The target was dimethylargininase from Limosilactobacillus fermentum.

Target sequence: MEDPAVVAADFAVITNPARASRTPERGFIRPALEHFYSQDHIFEINAPGHLEGGDVMEVDGTYYVGLSARTNREGFEQFKAIAAQFNHPALAVPVHDFLHLKTGTTYLGDGKLLVTGEFVNHPAFANFTQLVVPAEEAYAVNCINTGNGVIMPAGFPVVKQLLEDHGFPVFEAAMSEFEKIDGGLTCLSLRFTAH

Starting nanobody, numbered sequentially: QVQLQESGGGLVQAGGSLRLSCVASGRTSGINDMVWFRQAPGKERKFVAAILPTLTVYAESVKGRFTISRDNAKNTVHLQMNSLKPEDTAVYYCHSEDEEVYKEYWGKGTQVTVSS

The two are predicted to dock like this:
């Protein structure tokens, strides 16, 4: 299930999926966001632009946006213009092999990035400490850093050791439970700064 | 590899106009966007206007007064500033991101001072 919005500390962007199946749900998202943001801090990506949350990776206030089959150039341009208004740079990263940018990348904080596939040694990520996920364990790039440890799917011992070697406590979940947690944490992991 | 240089700042009376320019030089093949920011003394840097391949966008405080435009032949972006107010006083910076080498670049800035 795709995220209906990209949520930052100081603004929110209602996504526009490349597939039309999520269009009715967009109408419910703005009222929910208005509990947390003023009207002028809630934005939408509109046709001809498409943007899916799986293509948007936030790294310490800089946004890396995948240009994929699901997020197009016009969607990126709209997102970049929004982010710039809040002093956040945004950089486009071509995505050729994966569905989304975050299919092959996960930012862990402190300049550390899990990478696999086409993103290994990619110039956009040259300044990161790259934790290279082996091809046979590629799904394990889908980790969730909770701040107190990293939740990962069970059955990926190379990635588990890699995370532990870089100082991350690791919590494994069975694959079926991880898929529920990943979907649920994506919906529930929106962090809202209260004044 | 890329240098951005602003020009056209200066002192102007309220109600007047200035035209800022940002010239990109060096290896500019990955420079597709240009964003103007401004920074008043003691304040954080604020967005002014952006020009991207298919759209332009303005900060609410400058809409209707400022116009961003591009001269692709000269790798130059302009910011036409009309009906200037004292609150427009700031150092104006241009900023871009090179999509081929994944680096951002800032100009050194140009001072705009609007007197009452």
């Amino acid at each position: 299930m795709e995220d209906p919005a990209v949520v930052a500390a100081d603004f929110a962007v209602i996504t526009n999926p490349a597939r039309a199946s999520r269009t009715p749900e967009r109408g419910f998202i703005r009222p929910a966001l208005e509990h947390f943001y003023s009207q002028d801090h809630i934005f939408e990506i509109n046709a001809p632009g498409h943007l899916e949350g799986g293509d948007v990776m936030e790294v310490d206030g800089t946004y890396y946006v995948g240009l994929s089959a699901r997020t197009n150039r016009e969607g990126f341009e709209q997102f970049k213009a929004i982010a710039a208004q809040f002093n956040h740079p945004a950089l486009a990263v071509p995505v050729h092999d994966f569905l989304h940018l975050k299919t092959g990348t996960t930012y862990l904080g402190d300049g550390k990035l899990l990478v696999t596939g086409e993103f290994v040694n990619h110039p956009a990520f040259a300044n990161f400490t790259q934790l290279v996920v082996p091809a046979e364990e590629a799904y394990a790039v889908n980790c969730i850093n909770t701040g107190n440890g990293v939740i990962m799917p069970a059955g990926f011992p190379v990635v588990k050791q890699l995370l532990e070697d870089h100082g991350f406590p690791v919590f494994e979940a069975a694959m079926s439970e991880f898929e529920k947690i990943d979907g649920g944490l994506t919906c529930l992991s929106l962090r809202f700064t209260a004044h | 590899q890329v240098q951005l240089q602003e020009s056209g700042g200066g002192l102007v009376q309220a109600g007047g106009s200035l035209r800022l320019s940002c010239v990109a030089s060096g290896r500019t093949s990955g420079i597709n966007d240009m964003v103007w920011f401004r920074q008043a003394p003691g304040k954080e840097r604020k967005f002014v206007a952006a020009i991207l391949p298919t759209l332009t966008v303005y900060a609410e405080s400058v809409k209707g007064r400022f116009t961003i435009s591009r001269d692709n032949a000269k790798n130059t972006v302009h910011l036409q500033m009309n009906s200037l107010k004292p609150e427009d006083t700031a150092v104006y910076y241009c900023h871009s991101e090179d999509e081929e080498v994944y680096k951002e670049y800032w100009g050194k800035g140009t001072q705009v001072t609007v007197s009452s």

All structures and effects on binding are a model's predictions, presumably reasonable guesses, but not measurements.

## Variant 1

With P53S, L55I and Y102G, predicted binding suffered. The binder's P53 and L55 had rested against the target's helical E77, while Y102 in CDR3 lay across target L91, H122, P123 and A124. Glycine offered nothing to cover that patch, but the variant could not be placed reliably, leaving the cause uncertain.

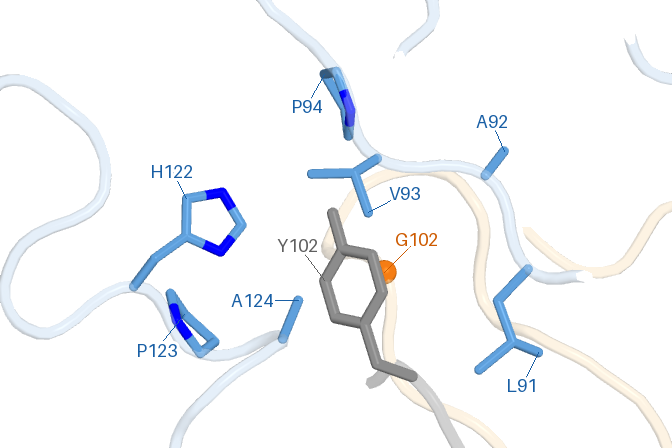
Y102G near target L91 and H122 to A124, with the old side chain gray, the new residue orange and the target blue. These views use one predicted model apiece and draw its polar contacts as dashes; only those that persist from model to model count as bonds in the text.

## Variant 2

The combination V35E, P53D and L55Y was a heavy loser for predicted binding. No dependable complex emerged. The new carboxylates may have been unwelcome, one beside the target's nonpolar A84 and the other beside its acidic E77.

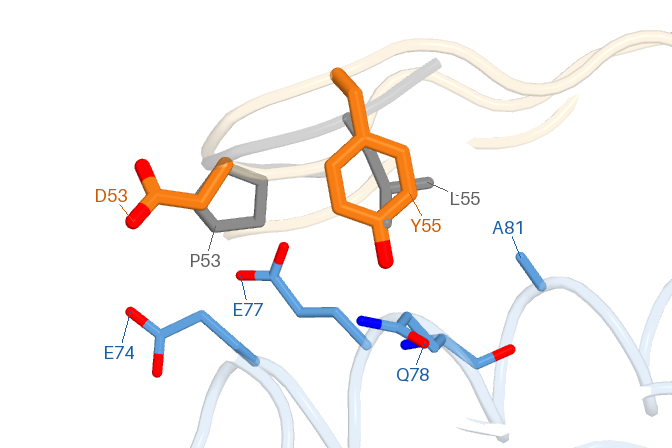
L55Y and P53D, laid onto the earlier pose, near target E77 and Q78.

## Variant 3

Following N32I, L55Y and Y102W, the binder was expected to bind far less tightly. Its position on the target became uncertain. N32 had made no lasting contact, so suspicion fell on the larger rings replacing L55, against target E77 and Q78, and Y102.

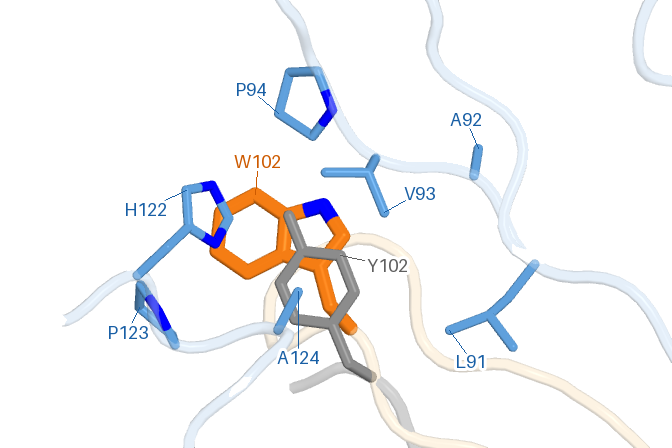
Y102W near target L91 and H122 to A124.

## Variant 4

Once L55F, Y102Q and E104L were introduced, modelled binding loosened. E104 had only grazed target P89, whereas L55 and Y102 had both supplied packing surface. Without a trustworthy pose, the responsible substitution could not be identified.

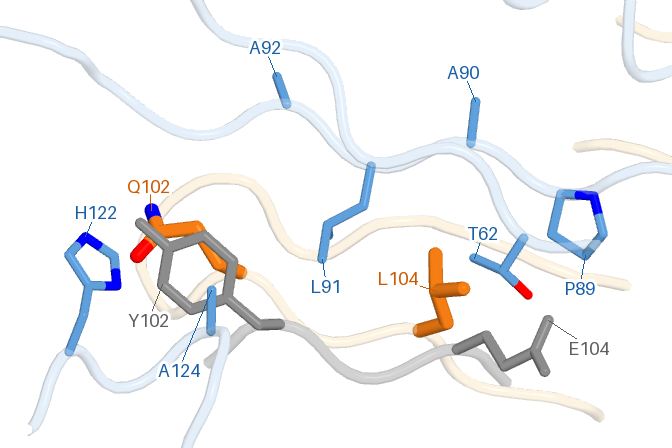
Y102Q and E104L near target P89, L91 and A124.

## Variant 5

With D33E, L52Y and T54Y, predicted binding suffered badly. D33 had formed a salt bridge with target K80, L52 had lain against E77 and K80, and T54 had hydrogen-bonded to E77. Enlarging all three may have crowded the helix, although no reliable structure showed this.

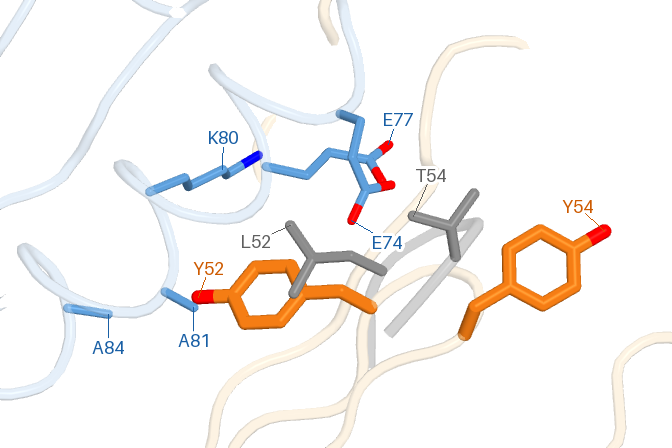
L52Y and T54Y near target E77 and K80.

## Variant 6

The set V35I, P53G and Y102V counted as a large predicted loss, with no credible binding geometry. Glycine may have loosened CDR2 where proline had met target E77, and valine lacked tyrosine's reach toward target H122 to A124.

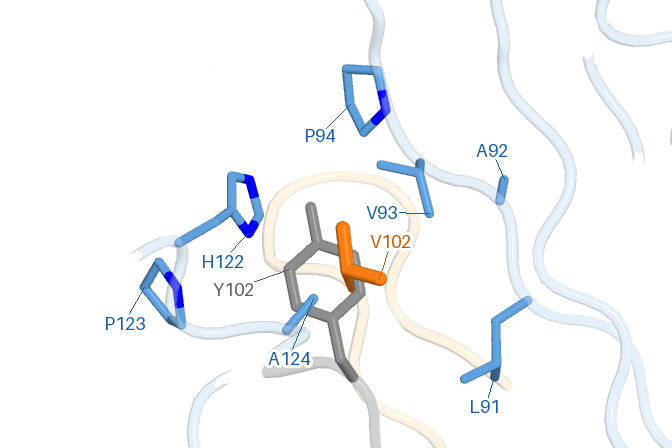
Y102V near target L91 and H122 to A124.

## Variant 7

Following N32Y, T54S and E104Q, the binder was expected to bind more tightly, and this became the best design so far. S54 gave up threonine's packing against target E77 but kept the hydrogen bonding, suggesting that the methyl group was dispensable. Neutral Q104 settled against target P89, which glutamate had only brushed. Y32 made no persistent contact, and no single substitution could be credited.

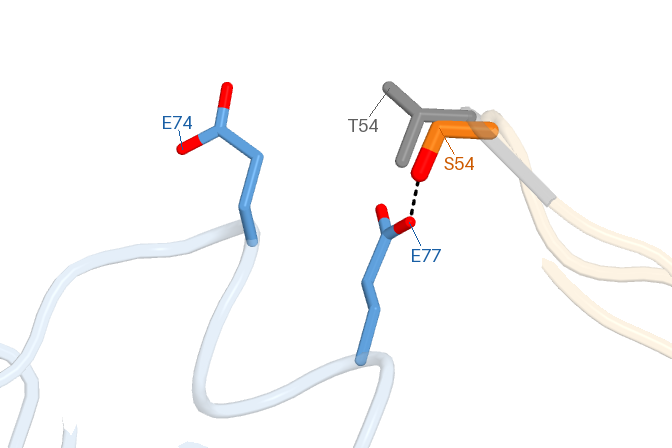
T54S near target E74 and E77.

## Variant 8

Once P53I, E97T and E99K were added to variant 7, modelled binding weakened. I53 still touched target E77 and gained a backbone hydrogen bond, while T97 exchanged a salt bridge with target K80 for a hydrogen bond. K99 lost glutamate's salt bridge to target R73 and put like charges near each other, a plausible cost. Other contacts shifted too, including Q104 leaving target P89.

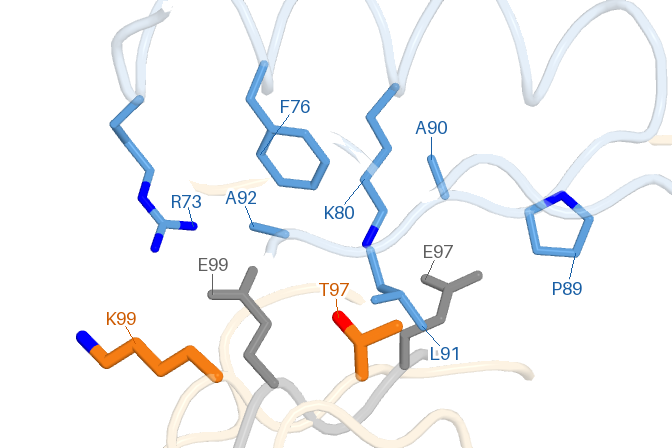
E97T and E99K near target R73, K80 and L91.

## Variant 9

With L52A, P53M and L55I, predicted binding fell sharply, and no convincing pose remained. All three CDR2 positions had touched target E77. Alanine removed most of the side chain that also met target K80, perhaps undermining the loop's fit.

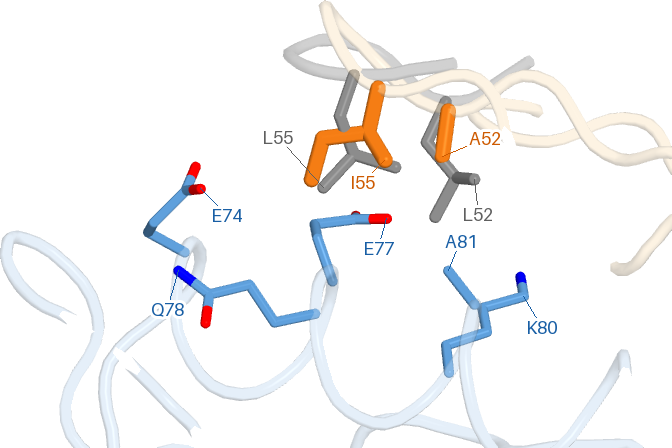
L55I and L52A near target E77, Q78 and K80.

## Variant 10

The combination D33V, L55I and E97D was a loser for predicted binding. I55 kept leucine's contacts, and D97 kept the salt bridge to target K80. V33 still touched that lysine but could not pair with its charge. This was the likeliest cost, evidently not offset by Y102's added contacts with target L91 and A92.

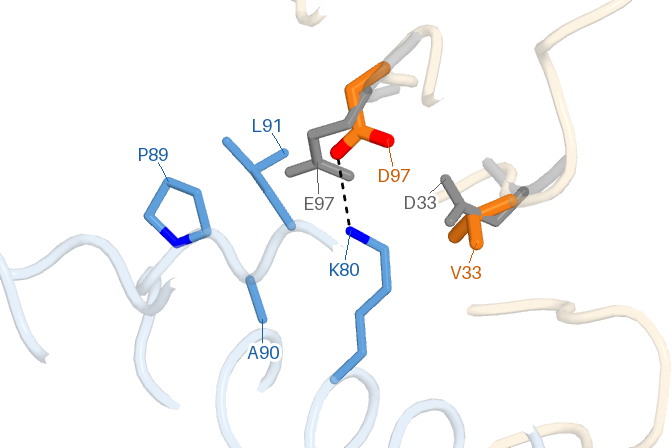
E97D and D33V near target K80 and L91.

## Variant 11

Following S54G, L55N and Y102R, the binder was expected to hold far less tightly. The substitutions removed a hydroxyl beside target E77, a nonpolar side chain beside Q78, and the ring against H122 to A124. The resulting pose was too uncertain to separate these effects.

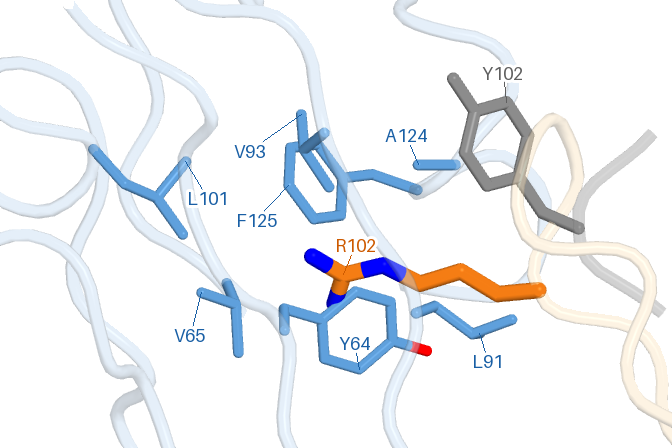
Y102R, laid onto the earlier pose, near target L91, V93 and A124.

## Variant 12

Once S29D, Y58F and E97T were added to variant 7, modelled binding became much tighter, making this the best design so far. T97 hydrogen-bonded to target K80 in place of the salt bridge and stayed against L91, while the binder's V35 closed onto target A84. With D33 already pairing with K80, a neutral residue may have suited this partly nonpolar site.

Neither D29 nor F58 made steady contact, so the contacts did not explain the size of the gain. E97T had also appeared in the weaker variant 8 and could not take sole credit.

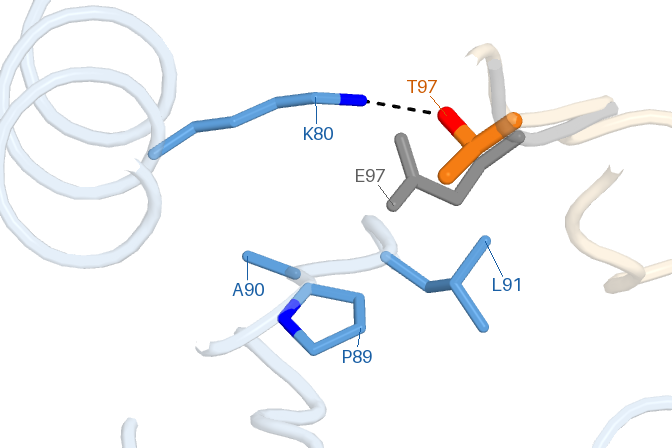
E97T near target K80 and L91.

## Variant 13

With P53S, S54Y and T97P in variant 12, predicted binding suffered greatly. S53 gained hydrogen bonds to target E77. Y54 spread across target R73, E74 and E77 but lost serine's side-chain hydrogen bond. P97 could not donate a hydrogen bond and only skimmed target K80 and L91, while V35 left target A84. The added contacts apparently could not make up for these losses.

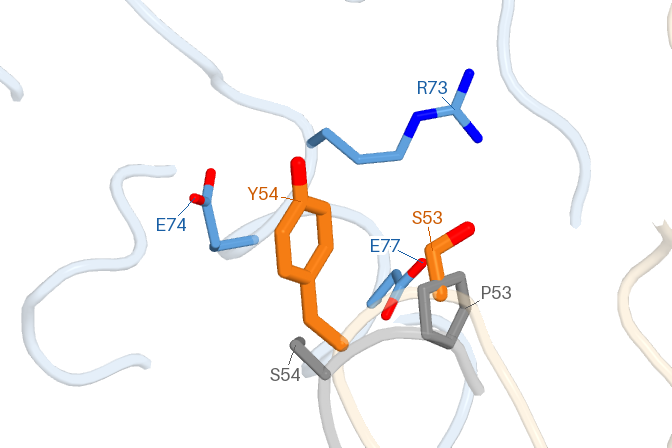
S54Y and P53S near target R73, E74 and E77.

## Variant 14

The set L55I, V57Y and K103E was about neutral for predicted binding. I55 preserved the contacts with target E77 and Q78, and Y57 lay against A81, I82 and Q85, more than valine had managed. However, E103 lost lysine's faint contact with target L91, and V35 slipped from target A84. Gains and losses may have cancelled, and variant 12 was retained.

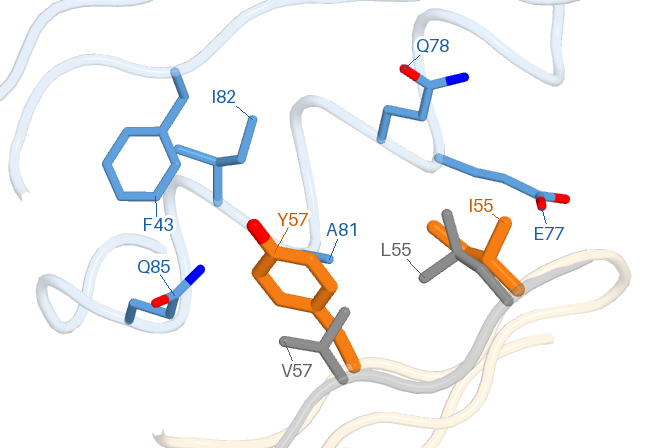
V57Y and L55I near target Q78, A81, I82 and Q85.

## Variant 15

Following V35I, L52F and Y102Q, the binder was expected to bind about as tightly as the best design so far. I35 stayed against target A84, and F52 extended leucine's contacts to A81, though P53 left E77. Q102 gave up target V93, H122 and P123, but kept A124, touched L91 and hydrogen-bonded to the A92 backbone. A ring was thus not essential in this setting. None of these substitutions was carried forward.

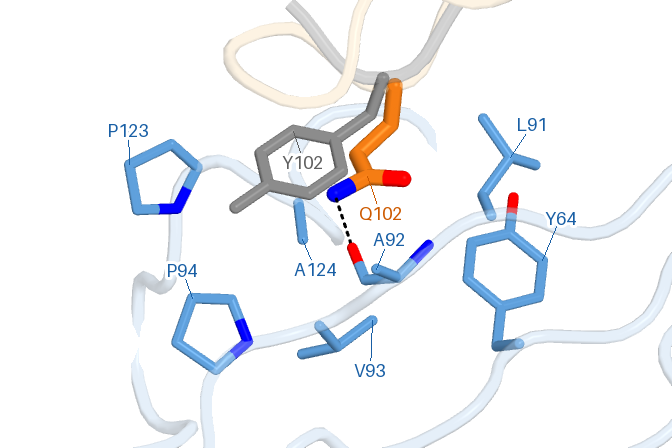
Y102Q near target L91, A92 and A124.

## What the predictions favored

Variant 12 was the best overall, with a confidently modelled interface and far better predicted binding than the start. It carried S29D, N32Y, T54S, Y58F, E97T and E104Q.

Final sequence: QVQLQESGGGLVQAGGSLRLSCVASGRTDGIYDMVWFRQAPGKERKFVAAILPSLTVFAESVKGRFTISRDNAKNTVHLQMNSLKPEDTAVYYCHSTDEEVYKQYWGKGTQVTVSS

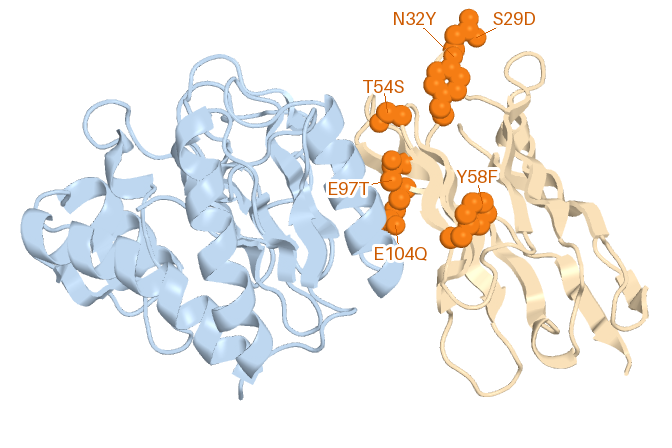
The final complex, with the target pale blue, the binder pale orange and the substituted side chains as orange spheres.

The predictions favored a binder that met the target's charged helix with matching polar groups: acidic D33 for K80, acidic E99 for R73, a small hydroxyl at 54 for E77, and threonine at 97 between K80 and L91. Nonpolar L52, P53, L55 and V35 covered the helix from E77 to A84, while framework F37, R45 and F47 held target A84, Q85 and N87. The binder's H95 and Q104 met target P89, and Y102 covered V93 and H122 to A124.

Isoleucine at 35 or 55, phenylalanine at 52, tyrosine at 57 and glutamine at 102 were tolerated in some combinations. The predictions argued against losing the acids at 33 and 99, aromatic rings at 54 or 55, and proline at 97, and every variant that replaced P53 fared worse. Because substitutions always came in groups, these preferences remained inferences.